# Antibody mutants at the helix–loop–strand face of an ArsR-family regulator

The target was a DNA-binding transcriptional regulator of the ArsR family from Actinomycetes, and the binder was an antibody Fv with one heavy and one light chain. Everything below, structures and outcomes alike, was computed; nothing was measured in an assay.

The site poses a mixed chemical problem. Greasy side chains from helices and strands lie beside a loop rich in small residues, where much of what an antibody can reach is polar backbone. A single acidic side chain stands in that loop. A binder must therefore cover hydrophobic surface, satisfy backbone groups and cope with a negative charge at the same time.

Target sequence: MTHVADLHTVLAALAEPVRLEMTRRLFVTGEAVGCAALYDTVTKATASHHFKILREAGIVERHALGQGAAYTLRFEEVEAAYPGLLAAVLNAAPTR

Starting antibody, heavy and light chains: VH: EVQLVESGGVLVKPGGSLKLSCAASGFTISKHNMSWVRQTPEKRLEWVATINLRINETYYTDDVKGRFTVSRDNARNNLFLQMSHLRSEDTGIYYCSRQDALAGMAFWGRGTTLTVSS VL: DIQMTQSPTSLSVSVGETVTITCRISENSDDLLAWYQQKEGKSPQLLVYADDRLADGVPSRFSGSGSGTQYSLKINSLQSEDFGNYYCQHLSASLHTFGGGTKVEIK

The two are predicted to dock like this:
Amino acid sequence: MTHVADLHTVLAALAEPVRLEMTRRLFVTGEAVGCAALYDTVTKATASHHFKILREAGIVERHALGQGAAYTLRFEEVEAAYPGLLAAVLNAAPTR
Amino acid sequence: EVQLVESGGVLVKPGGSLKLSCAASGFTISKHNMSWVRQTPEKRLEWVATINLRINETYYTDDVKGRFTVSRDNARNNLFLQMSHLRSEDTGIYYCSRQDALAGMAFWGRGTTLTVSS
Amino acid sequence: DIQMTQSPTSLSVSVGETVTITCRISENSDDLLAWYQQKEGKSPQLLVYADDRLADGVPSRFSGSGSGTQYSLKINSLQSEDFGNYYCQHLSASLHTFGGGTKVEIK
């Protein structure tokens, strides 16, 4: 069972611009999104590092596919732990 | 049990307007992306519109932009498709569906038939 | 703009045969692909989601495969209840494109 991290860890995970944008894309769609659709300018290795941070903070869930992975936002779990946090942070983020 | 029941499909003349409804039960409509999909007389499936669960943004296939509006009434658990400037090409069976994050369109209604003809 | 090409358009087959339906996507987007079955007079029903995962209650004779730009639905040992129309669907954040459909009918 993946636990949502303490508030400091969640906020630190969201503070980084790449992770903020990855999380924002998942938030606005409400659907699973393939790895490559969640980043633009960083390498695959760097993106993998960011996904690990988000996953370990309990913000996203990884779903293995045949070749690759898709991610979903753990919205209900984070909302239960920190009501209103995701909406406040992610609605304030710049739209791409 | 998840159920979706569309209604409102009728015969309409070209240029006319019509509002379709989709009554949802067994789940809370505001917690899911909801979509309209139509099936043409040739049996092609065409995605029409989606309303996003979190930001109430709406997305439309190009053919219907400016003519169709998707909306929902969370209190009554209903989804709507307001259509105007109807064309013969809009003829078909209109389904509402629930979009799940991973599973896509796992739940579909029974459909309601719109005919646009003189 | 994603274009979907589903082939073949139709198949005439006998019970017990193996059927393969292919869906090609114009660009590699790493988005998810789903497969639907529609029997005459009924609504579409989800068969496969997330490229290769079977929906609940779908018999194991169905399988999905593929990645990138080419995906397939395979029906091993087709049964009489498997006749109907099949559709692939590409799922992106804001667009949900269906393939043109494949009619599978009894020979």
């Amino acid at each position: 069972m993946t636990h949502v991290a303490d508030l400091h860890t969640v906020l630190a995970a969201l503070a980084e611009p790449v992770r903020l944008e990855m999380t924002r894309r998942l938030f606005v769609t409400g659907e699973a999104v393939g790895c490559a659709a969640l980043y633009d300018t960083v390498t695959k290795a760097t993106a993998s590092h960011h996904f690990k941070i988000l996953r370990e903070a309990g913000i996203v869930e990884r779903h293995a596919l045949g070749q690759g992975a898709a991610y979903t936002l753990r919205f209900e779990e984070v909302e239960a732990a920190y009501p209103g946090l995701l909406a406040a942070v992610l609605n304030a983020a710049p739209t791409r | 049990e998840v159920q979706l029941v569309e209604s409102g499909g009728v015969l309409v003349k070209p240029g006319g307007s019509l509002k379709l409804s989709c009554a949802a039960s067994g789940f809370t409509i505001s917690k899911h992306n909801m979509s309209w999909v139509r099936q043409t007389p040739e049996k092609r499936l065409e995605w029409v519109a989606t309303i996003n669960l979190r930001i109430n943004e709406t997305y439309y296939t190009d053919d219907v932009k400016g003519r169709f509006t998707v909306s929902r009434d969370n209190a009554r658990n209903n989804l709507f498709l307001q259509m105007s400037h109807l064309r013969s090409e809009d003829t078909g069976i209109y389904y509402c569906s629930r979009q799940d994050a991973l599973a896509g369109m796992a739940f579909w209604g029974r459909g309601t038939t719109l005919t646009v003809s003189s | 703009d994603i274009q979907m090409t589903q082939s073949p358009t139709s198949l005439s087959v006998s019970v017990g045969e193996t059927v393969t339906i292919t869906c090609r996507i114009s660009e590699n987007s790493d988005d998810l692909l789903a497969w639907y079955q529609q029997k005459e007079g009924k609504s579409p029903q989800l068969l496969v989601y997330a490229d290769d995962r079977l929906a609940d209650g779908v018999p194991s004779r169905f399988s999905g495969s593929g990645s990138g730009t080419q995906y397939s639905l395979k029906i091993n040992s087709l049964q009489s209840e498997d006749f109907g129309n099949y559709y692939c669907q590409h799922l992106s954040a804001s667009l949900h494109t269906f393939g043109g459909g494949t009619k599978v009918e009894i020979k």

Numbering runs sequentially along each chain shown. Antibody residues are labelled heavy or light; target residues are labelled as the target's.

In the starting model, heavy N33 and N52 hydrogen-bonded to backbone at the target's V28 and T29, and N33 also bonded to the target's E31. Heavy R54 lay on the target's F27 and F75, while heavy L102 rested against the target's H63. On the light chain, L32 covered the target's A32 and L65, and R53 bonded to the backbone of the target's A64.

## CDR-H1, CDR-L1 and the central loop

The first mutant combined heavy N33→W, light S29→Y and light D51→G. Heavy N33 supplied the hydrogen bonds to the backbone of the target's T29 and to the target's E31. Light S29 had no lasting contact, and light D51 only grazed the target's L65.

This mutant was predicted to bind less well than the starting design, which was retained. The model did not place it reliably, so its new contacts cannot be read. Tryptophan's bulky aromatic ring is probably a poor substitute for asparagine's compact polar group, though the three mutations were not separated.

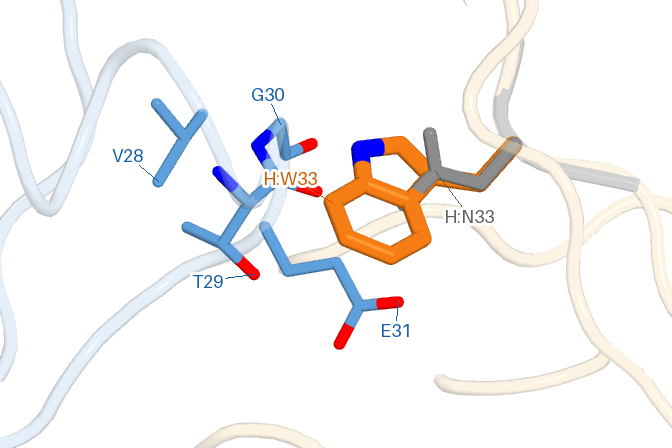
Close-up of heavy N33→W, with the variant laid onto the earlier design's pose, near the target's V28, T29, G30 and E31; old side chain gray, new one orange, target residues blue. Only one of the repeated predictions is pictured each time, with dashes for its possible hydrogen bonds; only those that persist from model to model count as bonds in the text.

The next mutant carried heavy N52→S and light L32→E. Heavy N52 hydrogen-bonded to the backbone of the target's V28 and T29, and light L32 sat against the target's A32 and L65.

Computed binding went down, and the starting design remained the best design so far. Again no dependable arrangement emerged. A charged glutamate is likely to be unfavorable where leucine had met nonpolar side chains, but the serine mutation may have contributed.

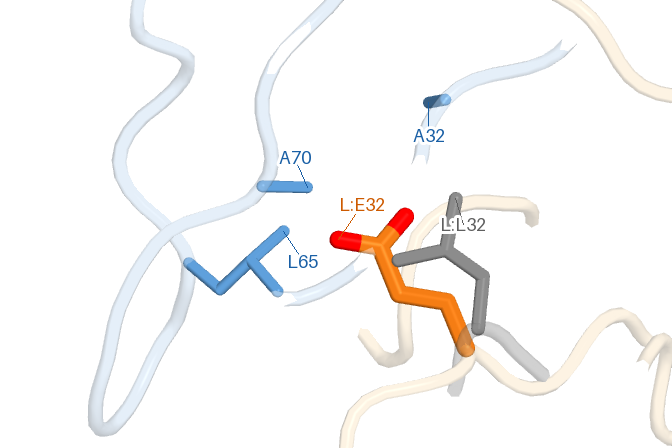
Close-up of light L32→E, with the variant laid onto the earlier design's pose, near the target's A32, L65 and A70.

## The tip of CDR-H2

Two neighboring heavy-chain mutations followed, R54→Y and I55→T. R54 hydrogen-bonded to the backbone of the target's F27 and lay over the target's F27 and F75; I55 rested on the target's V28.

The pair was predicted to strengthen binding by a large margin, and both mutations were carried forward. Y54 now covered the target's F27, G30, L73 and F75, while T55 moved onto F27. Elsewhere, heavy N52 gained a bond to the backbone of F27, heavy Y59 one to the backbone of V28, and light H96 one to E31, whereas heavy N33 lost its bond to E31. An aromatic ring probably suits this greasy patch better than a charged arginine, although the share owed to T55 is unknown.

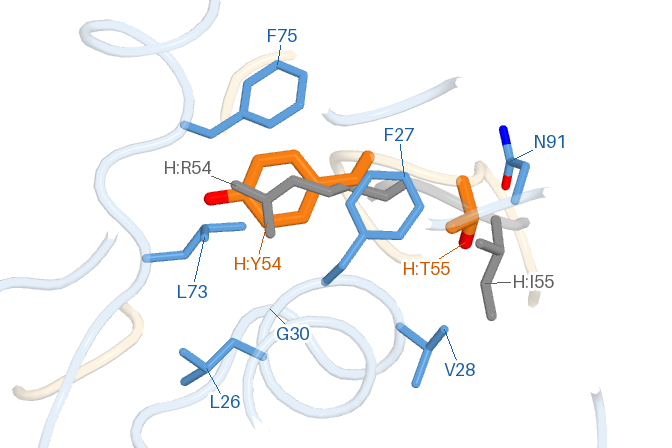
Close-up of heavy R54→Y and I55→T near the target's L26, F27, V28, G30, L73, F75 and N91.

Position 54 changed again in a mutant with heavy Y54→L and light D30→L. Y54 held the contacts just described, and light D30 lightly touched the target's G34 and A37.

By the model, this mutant was far less likely to bind than the best design so far, which stayed unchanged. Its placement was too uncertain to give trustworthy contacts. Leucine is greasy but lacks tyrosine's flat ring and hydroxyl, which may matter here; the loss of the acid at light D30 is an equally open explanation.

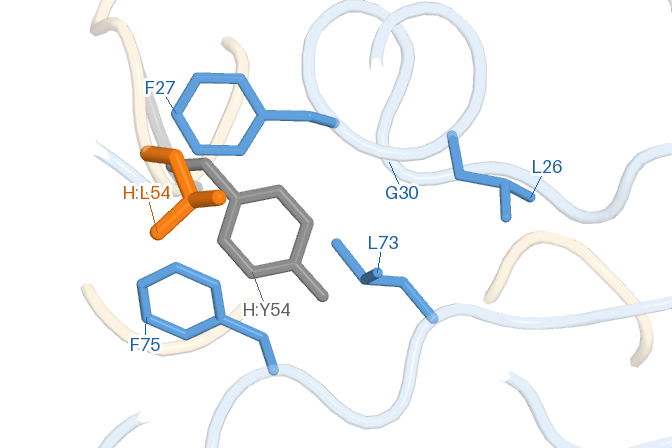
Close-up of heavy Y54→L, with the variant laid onto the earlier design's pose, near the target's L26, F27, G30, L73 and F75.

## The light-chain loops and CDR-H3

A light-chain mutant joined D31→T, L32→W and A93→R. D31 made no lasting contact, L32 lightly touched the target's A32, L65 and A70, and A93 rested on the target's T29.

It scored far below the best design so far, and none of the three was kept. W32 did pack against the target's L65 and A70, but R93 now made only slight contact with T29. The whole binder shifted: heavy L53 gained contact with the target's G30, while light D52 lost its hydrogen bond to the backbone of the target's G66. The larger side chains may have forced that shift, though which one was responsible cannot be told.

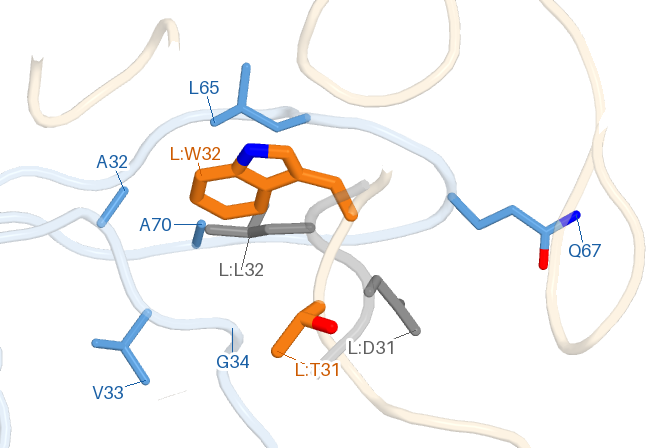
Close-up of light L32→W and D31→T near the target's A32, V33, G34, L65, Q67 and A70.

Heavy T55→V, heavy A101→P and light D31→G were then tested together. T55 packed on the target's F27. A101 lay against the target's E31 and shared a backbone-to-backbone hydrogen bond with the target's A32; light D31 touched nothing lastingly.

Binding was predicted to weaken greatly, so the best design so far stood. V55 still packed on F27 and P101 on E31, but the backbone bond to A32 was gone, as were those from light D52 to G66 and light H96 to E31. Heavy N33 regained its bond to E31, and heavy Q99 and L102 gained contacts with E31 and A32. Proline, which lacks a backbone N–H, is a plausible cause.

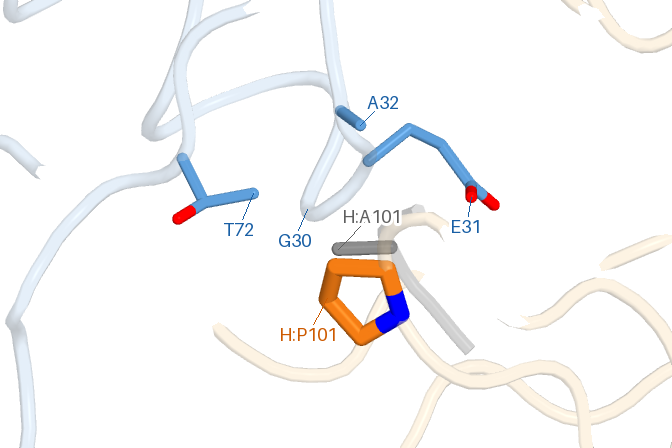
Close-up of heavy A101→P near the target's G30, E31, A32 and T72.

Light D31→G came back in the next mutant, this time with light S92→Y and A93→L. S92 only brushed the target's E31, and A93 rested on the target's T29.

This mutant scored above the best design so far and replaced it, with all three mutations retained. Y92 lightly reached the target's A37, and L93 lightly touched T29, V33 and A37. Heavy N33 and L53 gained contact with G30, and N33 again bonded to E31; heavy A101 lost its packing on E31, and light H96 its bond there. Added nonpolar surface from L93 may have helped near V33 and A37, but the mutations were not tested apart.

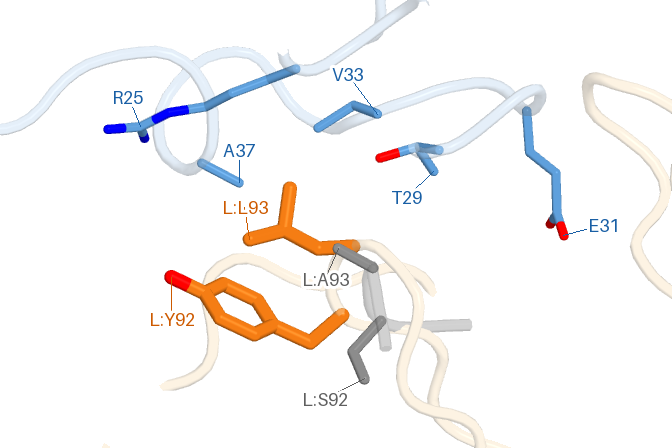
Close-up of light A93→L and S92→Y near the target's R25, T29, E31, V33 and A37.

Two glycines came next: heavy N56→G and light S94→G. Heavy N56 had no lasting target contact, while light S94 slightly touched the target's V28 and T29.

The model gave this mutant better binding, and both glycines joined the best design so far. G94 grazed T29 and E31, light H96 regained its hydrogen bond to E31, and heavy N33 gave up its own. With one bond to E31 traded for another, the contacts do not clearly explain the gain.

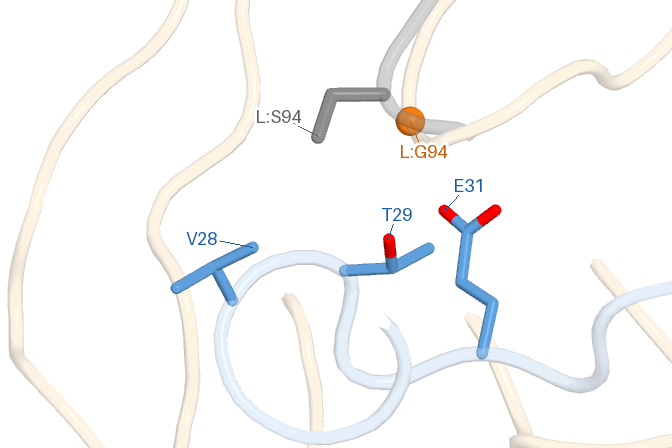
Close-up of light S94→G near the target's V28, T29 and E31.

## CDR-H2 and the light-chain center

The following mutant combined heavy Y54→N, light D30→S and light L93→I. Y54 still covered the target's F27, G30, L73 and F75; light D30 now packed on the target's A36, and L93 on V33 and A37.

Computed binding fell sharply, and the best design so far was kept. The binder settled in a different position, with N54 against the target's L65, S30 glancing off R24, V28 and N91, and the backbone of I93 bonded to that of V28. Small, polar asparagine probably cannot replace tyrosine's aromatic surface, but all three mutations accompanied the move.

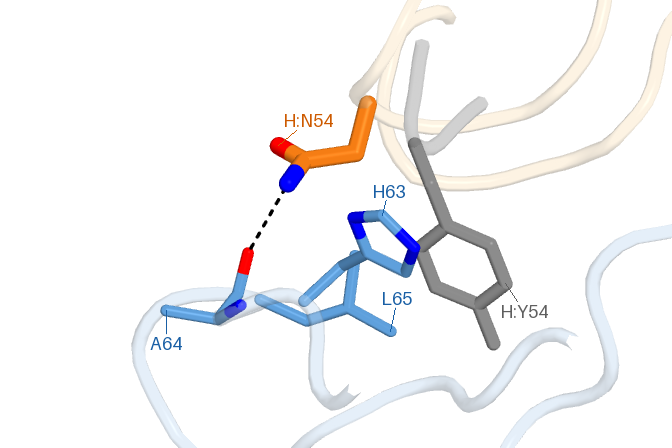
Close-up of heavy Y54→N, with the old binder laid onto the new pose, near the target's H63, A64 and L65.

Light A55→E and L91→G were paired next. A55 made no steady contact, and L91 only skimmed the target's E31.

Predicted binding was essentially unchanged, and the best design so far was not replaced. E55 remained without a target contact, and G91 lost the slight touch on E31. So little contact was at stake that a neutral result is unsurprising.

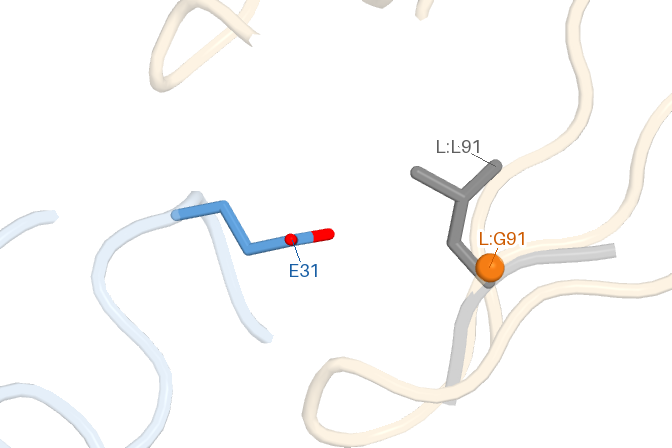
Close-up of light L91→G near the target's E31.

Heavy H32→Y and light S29→A were also tested as a pair. Neither original residue had a steady contact with the target.

The mutant scored level with the best design so far, which was left as it was. Y32 and A29 made no steady contacts either, consistent with positions that lie outside the working interface.

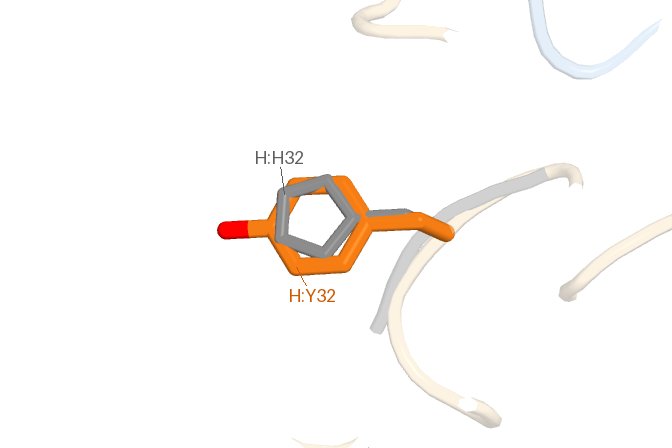
Close-up of heavy H32→Y, with no target residue close enough to be drawn.

Attention returned to the middle of the light chain with D30→S, L93→Y and G94→N. D30 packed on the target's A36, L93 on V33 and A37, and G94 lightly touched T29 and E31.

The combination was expected to hurt binding badly and was not carried forward. In a changed binding position, S30 lost steady contact, Y93 packed on the target's R24, A92 and A93, and N94 grazed N91. The larger, more polar side chains at 93 and 94 may not fit the original arrangement, though D30→S could also have contributed.

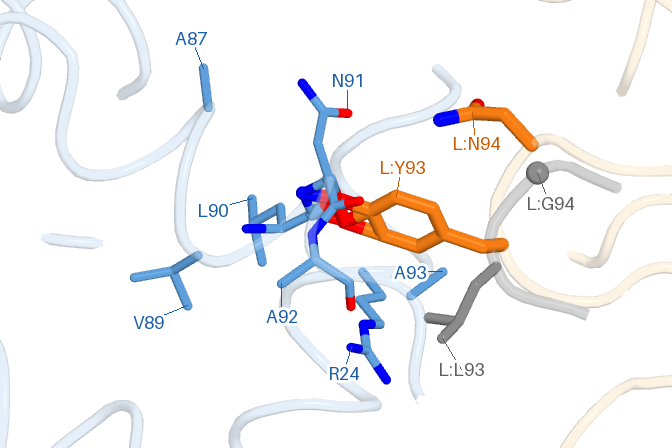
Close-up of light L93→Y and G94→N, with the old binder laid onto the new pose, near the target's R24, A87, V89, L90, N91, A92 and A93.

Another light-chain mutant held L32→Y, D52→E and L93→I. L32 packed on the target's A32 and A70, D52 hydrogen-bonded to the backbone of G66, and L93 covered V33 and A37.

It was far less likely to bind, by the model, and the best design so far held. Y32 packed on A32 and L65 and even bonded to A32's backbone, while I93 kept V33 and A37 and added T29. Heavy L102 gained A32, but heavy Q99 lost E31. E52 merely grazed G66; its longer side chain may suit that spot less well than aspartate, yet this one loss hardly accounts for so large a drop.

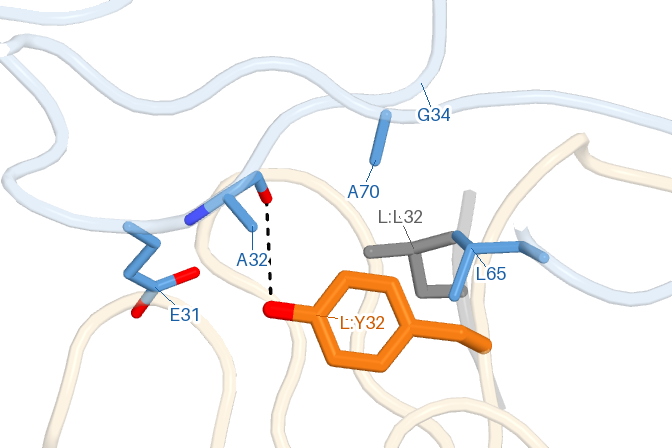
Close-up of light L32→Y near the target's E31, A32, G34, L65 and A70.

Heavy N52→L, light D30→I and light L93→T followed. N52 hydrogen-bonded to the backbone of the target's F27 and V28, D30 lay on A36, and L93 on V33 and A37.

Binding was predicted to be much weaker, leaving the best design so far in place. The model offered no trustworthy arrangement. Leucine's side chain cannot hydrogen-bond as asparagine's did, a likely part of the loss, but the light-chain mutations cannot be excluded.

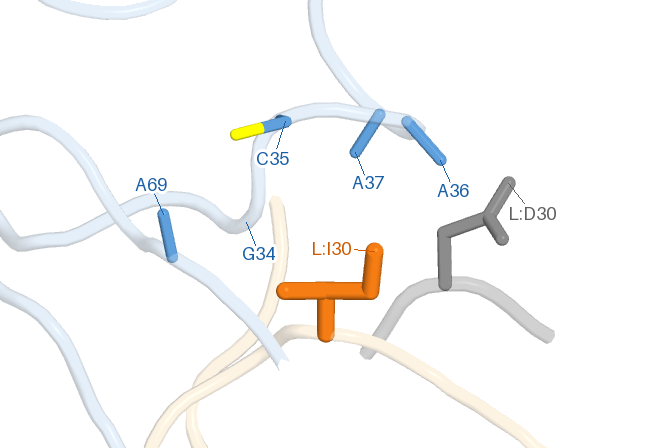
Close-up of light D30→I near the target's G34, C35, A36, A37 and A69.

## The polar anchors and CDR-H2

One mutant altered three contacts at once: heavy L53→G, heavy Y59→E and light R53→S. Heavy L53 packed on the target's G30, Y59 hydrogen-bonded to the backbone of V28, and light R53 did the same to the backbone of A64.

It scored below the best design so far, which was retained. G53, E59 and S53 all lacked steady contacts. Heavy N33 regained its bond to E31 and light L91 packed there, apparently without making up the difference. Losing the original contacts together is a reasonable explanation, but their individual weights are unknown.

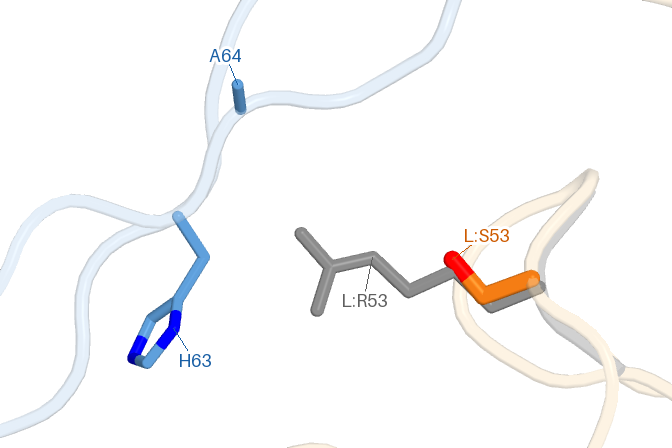
Close-up of light R53→S near the target's H63 and A64.

Heavy Y54→F was then joined to light L32→N. Y54 packed on the target's F27, G30, L73 and F75, and L32 on A32 and A70.

The model predicted a large loss of binding, and neither mutation was adopted. F54 touched the same target residues as Y54, whereas N32 only grazed A32 and L65. Light D30 gained packing on G34 and hydrogen bonds to the backbone of C35 and A36. Polar asparagine may serve the nonpolar patch poorly, and the lost tyrosine hydroxyl may matter, but the contacts do not explain the size of the drop.

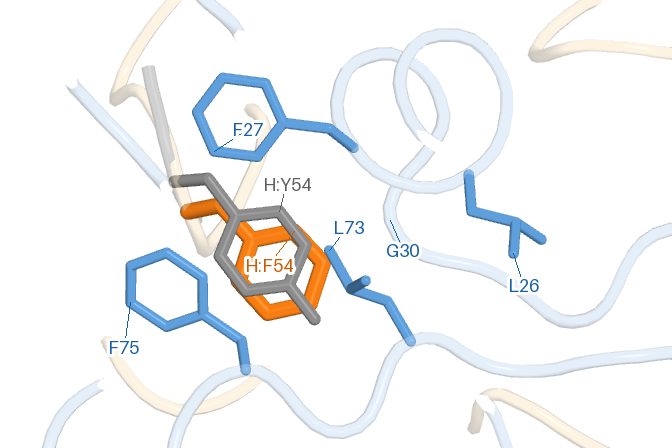
Close-up of heavy Y54→F near the target's L26, F27, G30, L73 and F75.

The heavy chain next received Y59→A and L102→E. Y59 bonded to the backbone of the target's V28, and L102 packed on H63.

Computed binding went down, and the best design so far stayed. A59 made no steady contact, while E102 still packed on H63. Heavy N33 bonded to E31 and light L91 packed on it. The missing Y59 bond is the clearest loss, though the new charge at 102 may also have cost something.

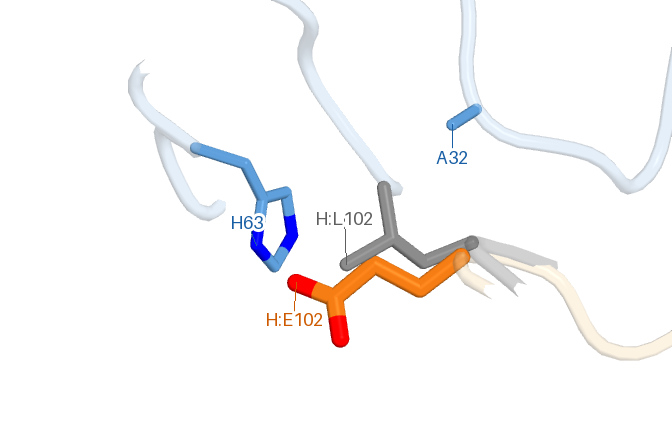
Close-up of heavy L102→E near the target's A32 and H63.

Light R53→L, Y92→M and H96→E were tested together. R53 bonded to the backbone of the target's A64, Y92 packed on A37, and H96 hydrogen-bonded to E31.

The mutant was predicted to bind much less well and was set aside. Its position could not be assigned dependably. Glutamate at 96 would probably meet like charge at E31, while leucine at 53 cannot supply arginine's side-chain hydrogen bond; the mutant does not show which mattered more.

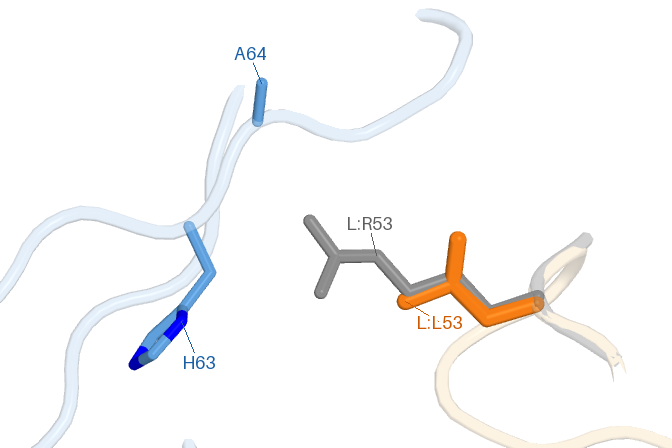
Close-up of light R53→L, with the variant laid onto the earlier design's pose, near the target's H63 and A64.

## What this target wants from a binder

The overall best design carried heavy R54→Y, I55→T and N56→G, with light D31→G, S92→Y, A93→L and S94→G. It was predicted to bind far better than the starting antibody.

Final antibody, heavy and light chains: VH: EVQLVESGGVLVKPGGSLKLSCAASGFTISKHNMSWVRQTPEKRLEWVATINLYTGETYYTDDVKGRFTVSRDNARNNLFLQMSHLRSEDTGIYYCSRQDALAGMAFWGRGTTLTVSS VL: DIQMTQSPTSLSVSVGETVTITCRISENSDGLLAWYQQKEGKSPQLLVYADDRLADGVPSRFSGSGSGTQYSLKINSLQSEDFGNYYCQHLYLGLHTFGGGTKVEIK

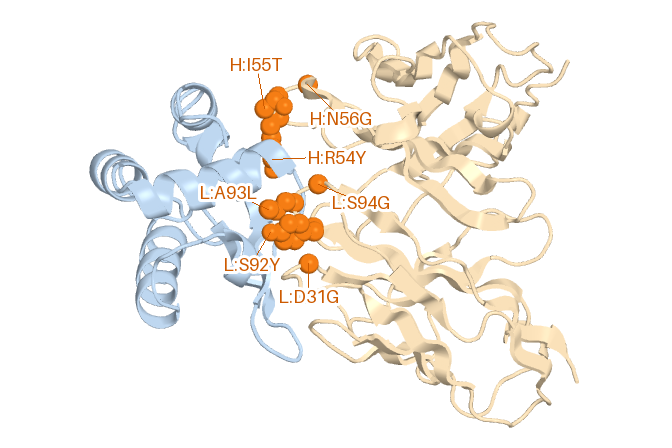
The whole final complex, with the target pale blue, the binder pale orange and the side chains that differ from the start shown as orange spheres.

The predictions favor tyrosine at heavy 54, over the target's F27, G30, L73 and F75. Arginine, leucine, asparagine and phenylalanine all appeared in lower-scoring designs, though always alongside other mutations. Phenylalanine's case warns that matching contacts need not mean matching predicted binding.

Around that ring, the model favors side chains that can hydrogen-bond to the target's exposed backbone: heavy N52 and Y59 at F27 and V28, light D52 at G66, and light R53 at A64. Every replacement tried at these positions came in a losing mutant. Heavy N33 belongs with them, bonding to the backbone of T29, and heavy A101 is best left able to pair backbone to backbone with A32, so proline is a risk there.

On the light chain, leucine is favored at 32, by A32 and A70, and at 93, by V33 and A37. Bulkier, polar or charged replacements fared worse in combination, as did isoleucine at 93. The acid at light D30 also seems worth keeping, since all its replacements sat in losing mutants, but none was tested alone. Near the target's E31, a hydrogen-bonding residue such as light H96 is preferable to another acid.

Light A55, light L91, heavy H32 and light S29 seem more tolerant: the pairs that changed them alone left predicted binding about the same. The safest reading is to preserve the aromatic contact, the backbone-bonding side chains and the light chain's leucines together, and to test further mutations singly where the combinations left doubt.